Designing a minibinder for a bacterial Rieske Fe-S protein

The binder covers a mixed surface on its target, a bacterial Rieske Fe-S protein. Strands present leucine and tryptophan side chains, while neighboring loops offer polar backbone groups, and several charged residues lie around the site.

Target sequence: MGRRTALGTLLRGTCALAAACAGCGGTEPPPAPPSGEENPCGVTPGRPEEGWVEVPLSGHPTLLEPGGFSAVRLPEALLDVWVIHTAPGCYTAVWSICTHGACGVAYLPHEKLLECPCHGSRFGEDGQVLQGPATRPLAVFRAARVGGSLWIHRPR

The starting design, a helical minibinder of 94 residues: QEKKELKEFQKFTDEGIDELLEEAIEKGKITEEEAKDGMVLFDVIEKYGLESKVKKLIKKIYKKAKKLKKKGYDLSDIYNKIMYLIQQLLPQNQ

Here is the predicted structure of the unmutated complex.
Amino acid sequence: MGRRTALGTLLRGTCALAAACAGCGGTEPPPAPPSGEENPCGVTPGRPEEGWVEVPLSGHPTLLEPGGFSAVRLPEALLDVWVIHTAPGCYTAVWSICTHGACGVAYLPHEKLLECPCHGSRFGEDGQVLQGPATRPLAVFRAARVGGSLWIHRPR
Amino acid sequence: QEKKELKEFQKFTDEGIDELLEEAIEKGKITEEEAKDGMVLFDVIEKYGLESKVKKLIKKIYKKAKKLKKKGYDLSDIYNKIMYLIQQLLPQNQ
């Protein structure tokens, strides 16, 4: 544990304190140590035959920044999701059709929830039901960025 | 004339869904009122073992939708119904 390691640890501790002091809670996570040591999302894309679908980010520029979100509709992959950039380098993909009926849900970024306009059902970013009449969660898919593309795992 | 083709496709899709629900009603799994509410559709598919029929319906709908999409029709409502049915077959990942 050298002094440089202690400074890195202190910086991360300072970032935790700074996040609390900045009052933003939404401040980016502490920067990763040198490459290969941190994977805050733990998601590595597999191969297309395993159901990983490539989505070029050039078509979804709002996903480049944390807090960004975009609709991703891929009929050939039977995939229709809201993709949300939940933390730096971390993404989630949440099915965009309400479990109560064939009605598209909207993502409400300030509330960090999905809401069905047809009957007022609400769901969390993890797909859980927060408010009925829906009773079943939305499907959630793993997603990870590699270079200029987002990869979404749609199990076959 | 072009809108007629879209309406016929919407009718085809709705009739396919209704067939699945009518079978569940006939076998006493749900009431007619519950079938109209959509809240029970997943339970009907799972409990009654309709996954194969739903997959066949999705394939037929998707094939017809590709033809209409190439012609430029707006398929949003029908597409939402297809994706609603697909969701019923997805694993329960949370």
């Amino acid at each position: 544990m050298g002094r440089r390691t202690a400074l890195g640890t202190l910086l991360r501790g300072t970032c935790a304190l700074a996040a609390a002091c900045a009052g933003c809670g939404g401040t980016e996570p502490p920067p990763a140590p040198p490459s290969g040591e941190e994977n805050p999302c733990g998601v590595t894309p597999g191969r297309p035959e395993e159901g990983w679908v490539e989505v070029p980010l050039s078509g979804h520029p709002t996903l480049l920044e944390p807090g960004g979100f975009s609709a991703v509709r891929l009929p050939e992959a039977l995939l229709d999701v809201w993709v949300i950039h939940t933390a730096p380098g971390c993404y989630t993909a949440v099915w965009s059709i309400c479990t109560h009926g064939a009605c598209g849900v909207a993502y409400l970024p300030h509330e960090k929830l999905l809401e069905c306009p047809c009957h007022g059902s609400r769901f969390g970013e993890d797909g859980q039901v927060l408010q009925g009449p829906a009773t079943r969660p939305l499907a959630v898919f793993r997603a990870a960025r590699v270079g200029g593309s987002l990869w979404i795992h749609r199990p076959r | 004339q072009e809108k007629k083709e879209l309406k016929e496709f919407q009718k085809f899709t709705d009739e396919g869904i209704d067939e699945l629900l009518e079978e569940a009603i006939e076998k006493g799994k749900i009431t007619e009122e519950e079938a109209k509410d959509g809240m029970v559709l997943f339970d009907v598919i799972e409990k009654y073992g309709l996954e194969s029929k739903v997959k066949k319906l999705i394939k037929k709908i998707y094939k017809k939708a590709k033809k209409l999409k190439k012609k430029g029709y707006d398929l949003s409502d029908i597409y939402n119904k297809i994706m609603y049915l697909i969701q019923q077959l997805l694993p329960q990942n949370q």

Every structure and binding outcome here comes from computation, and none from measurement. Each variant is made from, and compared with, the best design so far, called the reference. Mutations always refer to the binder.

Problem. If the binder carries Q87H, in helix 5, does its predicted binding get stronger?

Solution. No, it is predicted to stay about the same. Glutamine rests against target W95 and hydrogen-bonds to the backbone of target I97. Histidine keeps both contacts, touches target L138, and adds hydrogen bonds to target W95 and the A139 backbone. These extra contacts bring no clear gain, and the starting design remains the reference.

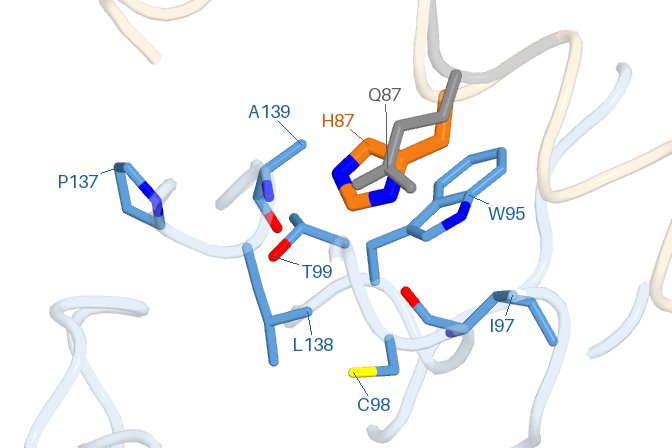
Q87H beside target W95, I97, L138 and A139, with the old side chain gray, the new one orange and target residues blue. The close-ups each come from a single predicted structure, whose polar contacts are dashed; the text counts only contacts that most of the models share.

Problem. True or false: the variant with Y62F and M83V is predicted to bind less tightly than the reference.

Solution. True, it is predicted to bind far less tightly. Binder Y62, in helix 4, touches target L78, while binder M83, in helix 5, lies against target L78, D80 and W95. The variant cannot be placed reliably on the target. Short, branched valine may lack methionine's reach, but the two mutations' effects cannot be separated.

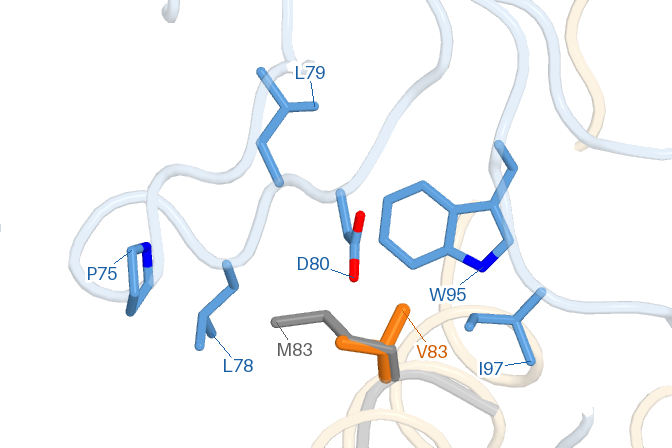
M83V among target L78, D80 and W95.

Problem. Does the variant with Y79Q and N80D, both in helix 5, bind better or worse in the model?

Solution. Neither; predicted binding is about the same. Tyrosine leans on target R73 and P75, which glutamine only grazes. Aspartate keeps asparagine's contact with target I97, but loses its hydrogen bond to target R73 and sits near the like charge of target D80. A new salt bridge from binder D43 to target R136 may compensate.

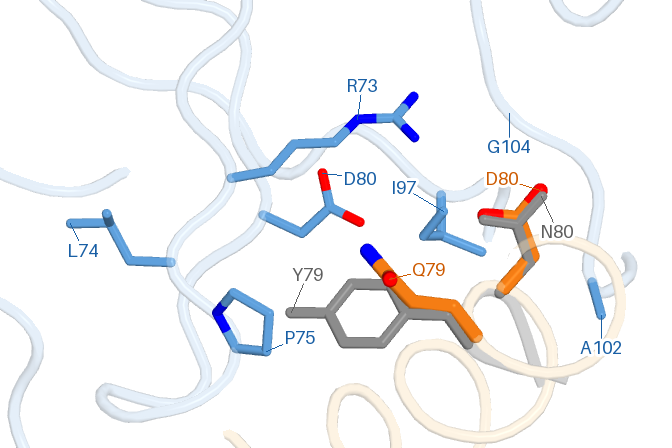
Y79Q and N80D near target R73, P75, D80 and I97.

Problem. With M83Q, is predicted binding tightened or loosened?

Solution. Loosened, by the look of the model. Methionine's fit against target L78, D80 and W95 gives way to an uncertain pose. Glutamine is similar in length but polar, which suggests that this spot needs a nonpolar side chain.

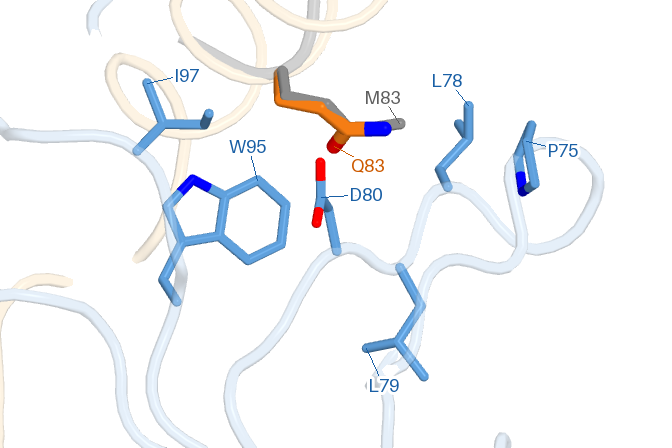
M83Q among target L78, D80 and W95.

Problem. If the binder carries Q94T at its C-terminus, is stronger binding expected?

Solution. No, binding is expected to stay about the same. Glutamine only brushes target D126 and Q128, and threonine finds no lasting partner. Although the pose shifts, this tail position appears to contribute little.

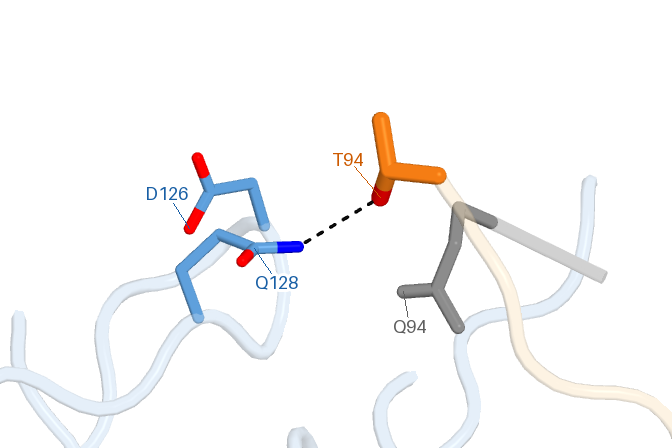
Q94T near target D126 and Q128.

Problem. True or false: I86A, in helix 5, makes the modelled binding less tight.

Solution. False; modelled binding is far tighter. Alanine touches target L78 and W95, as isoleucine does. Elsewhere, binder D43 and E46 gain salt bridges to target R136 and binder F42 reaches target T99, though binder M83 loses a backbone hydrogen bond to target W95. The smaller side chain may let the helix settle more comfortably. I86A joins the reference.

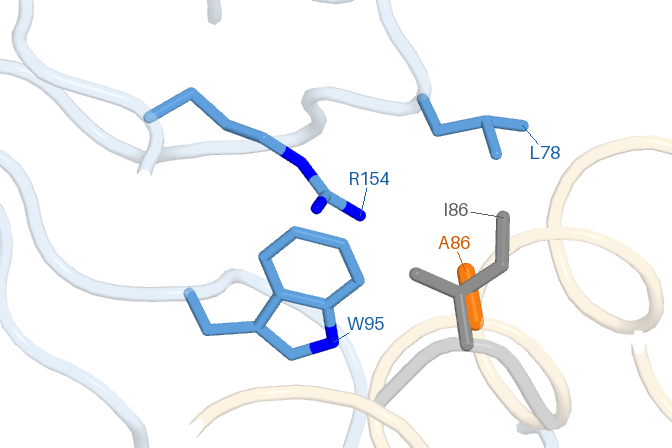
I86A beside target L78, W95 and R154.

Problem. Is the Q87W variant predicted to bind better or worse than the new reference?

Solution. Far worse, in the prediction. Glutamine now hydrogen-bonds to target W95 and the backbones of target I97 and C98. Tryptophan lies against target W95, T99 and R136 but makes none of those bonds. The pose shifts, parting binder A86 from target W95. Both bulk and lost polar contacts are plausible causes.

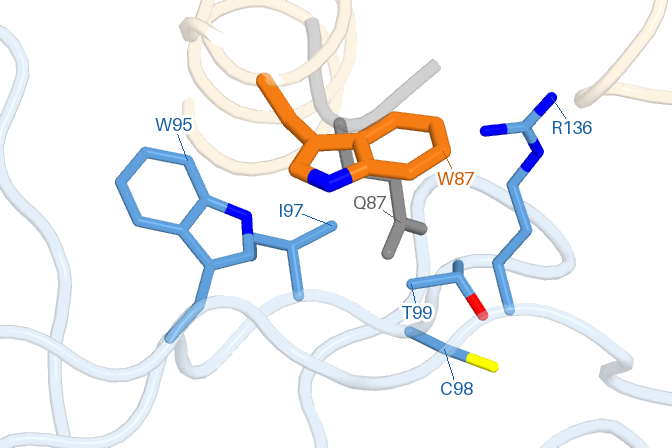
Q87W among target W95, I97, C98, T99 and R136.

Problem. With G38T in helix 3 and Y84Q in helix 5, is computed binding tightened or loosened?

Solution. Greatly loosened, as computed. Glycine skims target T99 and H100, whereas threonine has no stable contact. Tyrosine covers target I97, G101 and A102; glutamine keeps A102 and bonds to the target C98 backbone. The binder moves, and its F42 and E46 lose hold of target R136. Either mutation, or both, could be responsible.

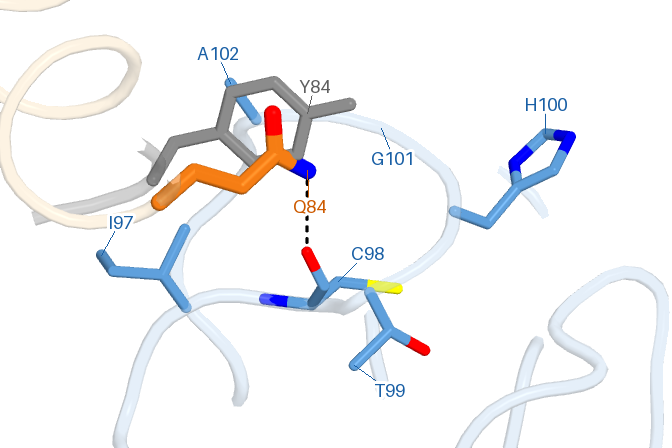
Y84Q beside target I97, C98, G101 and A102.

Problem. If the binder carries Q88L, in helix 5, does predicted binding get stronger?

Solution. Yes, it is predicted to get stronger. Neither side chain steadily touches the target, and binder Q87 loses hydrogen bonds to target W95 and I97, so the contacts do not explain the gain. Leucine may help stabilize the helix. Q88L is carried forward with I86A.

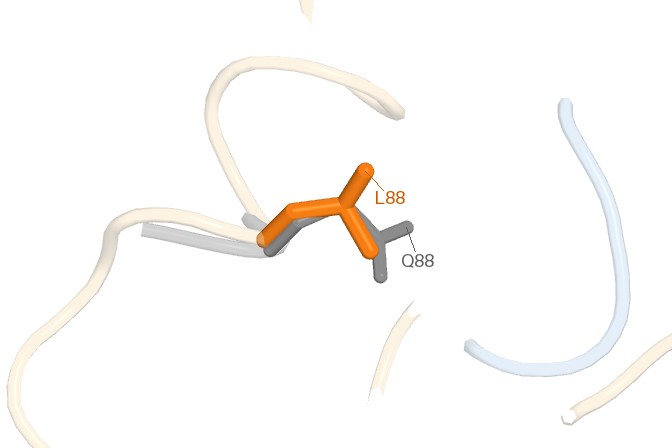
Q88L, with no target residue close enough to draw.

Problem. True or false: the Y79E variant is expected to bind less tightly than the reference.

Solution. False; expected binding is roughly equal. Tyrosine now only grazes target R73 and P75, while glutamate forms a salt bridge with that arginine. The cost of drawing charges out of water may cancel the attraction. Tyrosine stays.

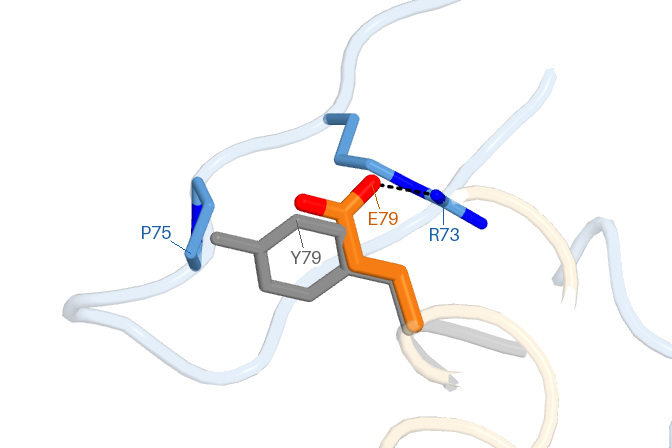
Y79E near target R73 and P75.

Problem. Does the variant with Y62L and I82L bind better or worse in the model?

Solution. Better than the reference, as modelled. Leucine at binder position 62 keeps tyrosine's current contact with target P75. At position 82, in helix 5, leucine settles against target L78, which isoleucine hardly reaches. Binder Q87 also regains its hydrogen bond to target W95. Improved nonpolar packing is a plausible reason, though neither mutation can be credited alone. Both enter the reference.

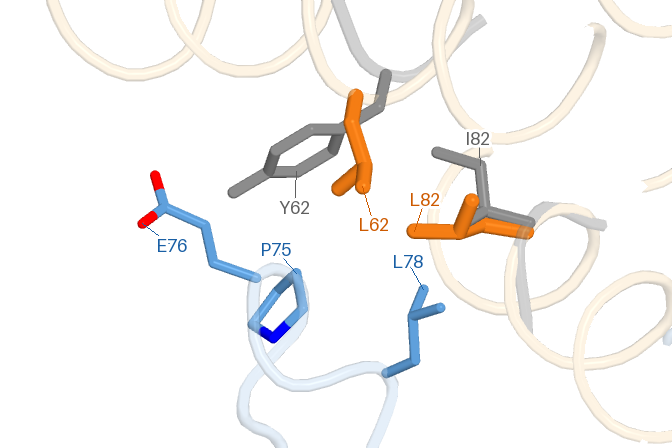
Y62L and I82L beside target P75, E76 and L78.

Problem. With L62R and A86S, is predicted binding tightened or loosened?

Solution. Loosened, according to the prediction. Arginine trades leucine's contact with target P75 for target L78 and a hydrogen bond to the target E76 backbone. Serine keeps alanine's contact with target L78 but loses W95. The pose shifts, and binder D37 leaves target T135. Added polarity may suit this largely nonpolar patch poorly, at either position or both.

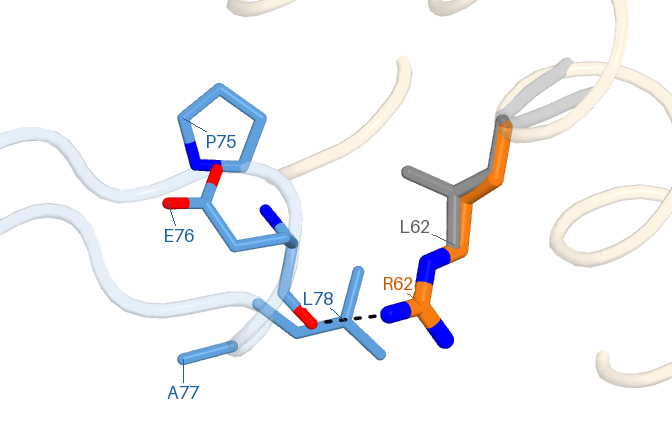
L62R near target P75, E76 and L78.

Problem. If the binder carries N80R and the tail mutation N93D, does computed binding get stronger?

Solution. No, computed binding stays about the same. At binder position 80, arginine gives up target R73 and I97 for target A102 and C103, perhaps an even trade. At position 93, aspartate loses only faint contacts with target L138, A139 and V140.

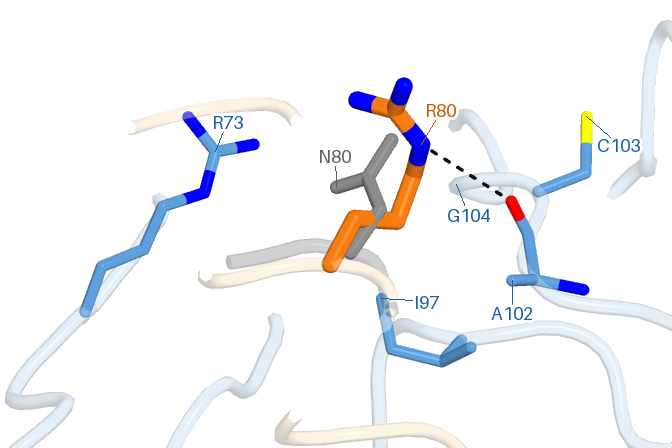
N80R among target R73, I97, A102 and C103.

Problem. True or false: S76D, in helix 5, is predicted to weaken binding.

Solution. False; predicted binding is roughly equal. Serine's backbone hydrogen bond to target R73 is replaced by a salt bridge from aspartate. As with Y79E, pairing a charge with this arginine brings no evident benefit.

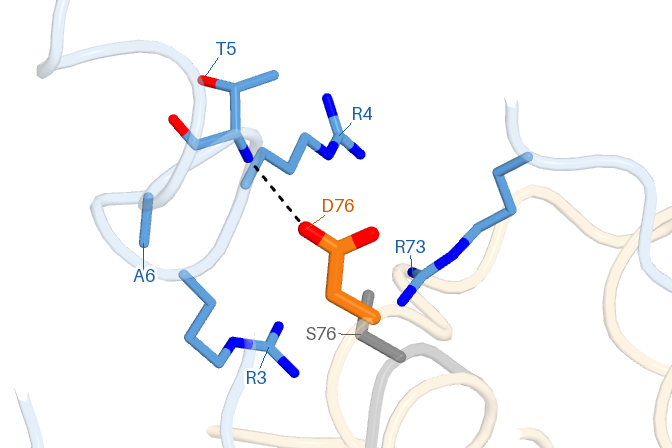
S76D near target R73 and the target segment from R3 to A6.

Problem. Is the G38V variant expected to bind better or worse than the reference?

Solution. Far worse, in the model. Glycine lightly touches target T99, T135 and R136, while valine holds no contact. The pose shifts, separating binder D37 from target T135 and binder F42 from target R136. A branched side chain probably does not fit here, which is also consistent with the variant containing G38T.

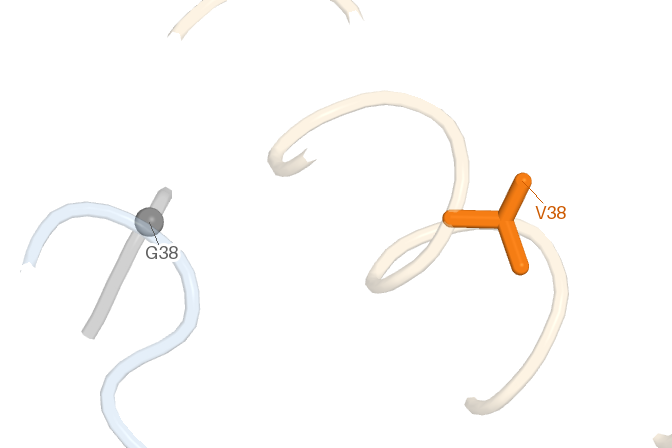
G38V, with no target residue near enough to show.

Problem. With I17M, in helix 1, is modelled binding tightened or loosened?

Solution. Seemingly neither, in the model. Neither isoleucine nor methionine makes lasting contact with the target, and the binder appears to tolerate this nonpolar swap.

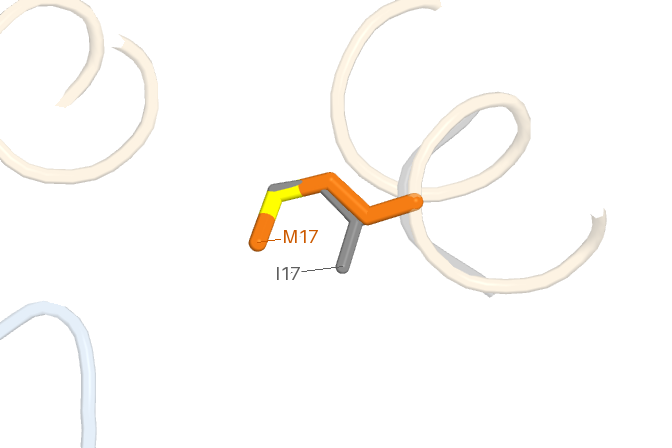
I17M, with no target residue within drawing range.

Problem. If the binder carries L90Y, in the loop after helix 5, does predicted binding get stronger?

Solution. No, it is predicted to weaken instead. Leucine rests on target W95 and F141 and makes a backbone hydrogen bond to target R136. Tyrosine keeps both aromatic partners and adds target R154, but bonds to the target L78 backbone in place of R136. Binder Y79 and M83 also lose contacts, so the larger ring may disturb the fit.

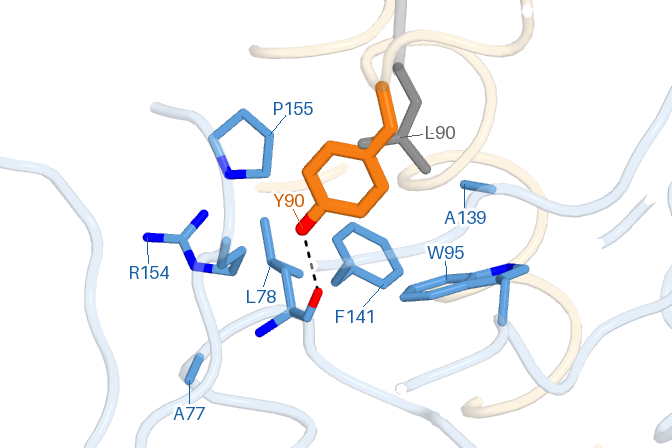
L90Y among target L78, W95, F141 and R154.

Problem. True or false: the variant with K66L, in helix 4, is predicted to bind less tightly.

Solution. False; predicted binding is roughly equal. Lysine and leucine both lie against target E76, suggesting that this contact depends little on charge. The reference is unchanged.

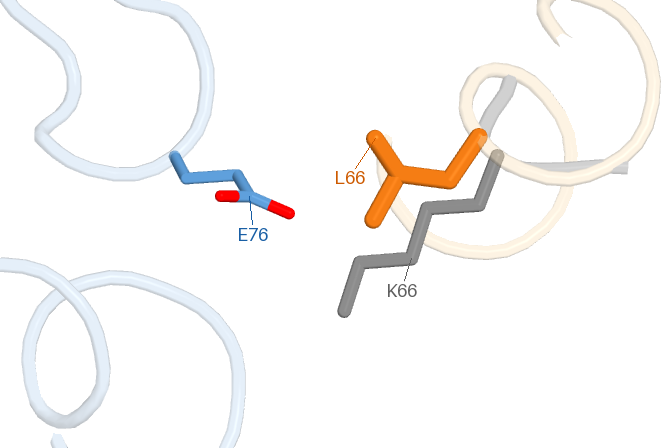
K66L beside target E76.

The best design overall carries Y62L, I82L, I86A and Q88L. Its interface is modelled with confidence, and it is predicted to bind far better than the start.

Final sequence: QEKKELKEFQKFTDEGIDELLEEAIEKGKITEEEAKDGMVLFDVIEKYGLESKVKKLIKKILKKAKKLKKKGYDLSDIYNKLMYLAQLLLPQNQ

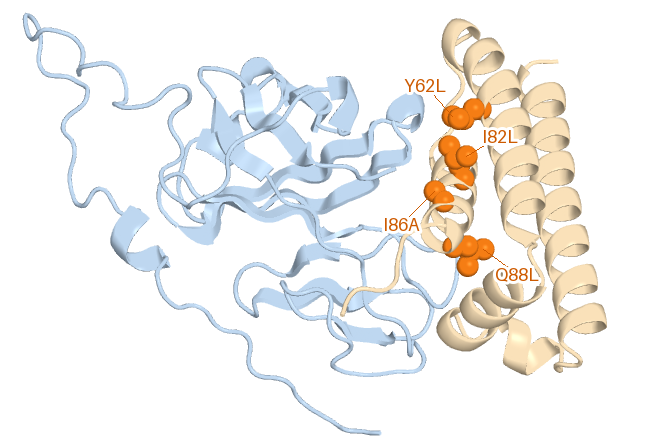
The final complex, with the target pale blue, the binder pale orange and side chains that differ from the start as orange spheres.

The predictions favor a binder whose helix 5 fits closely over target L78 and W95, with nonpolar methionine at binder position 83 and small alanine at 86. Position 87 suits a side chain that can hydrogen-bond to the target backbone, such as glutamine or histidine. Leucine is favored at 90, at 62 and 82 as a pair, and at 88 outside the interface. Glycine at 38 appears to let binder D37, M39 and F42 approach target T135 and R136.

The models disfavor glutamine at binder position 83, branching at 38, tryptophan at 87, tyrosine at 90, and L62R together with A86S. New salt bridges to target R73 and the tail mutations bring no predicted gain, so close fit seems to matter more here than added charge.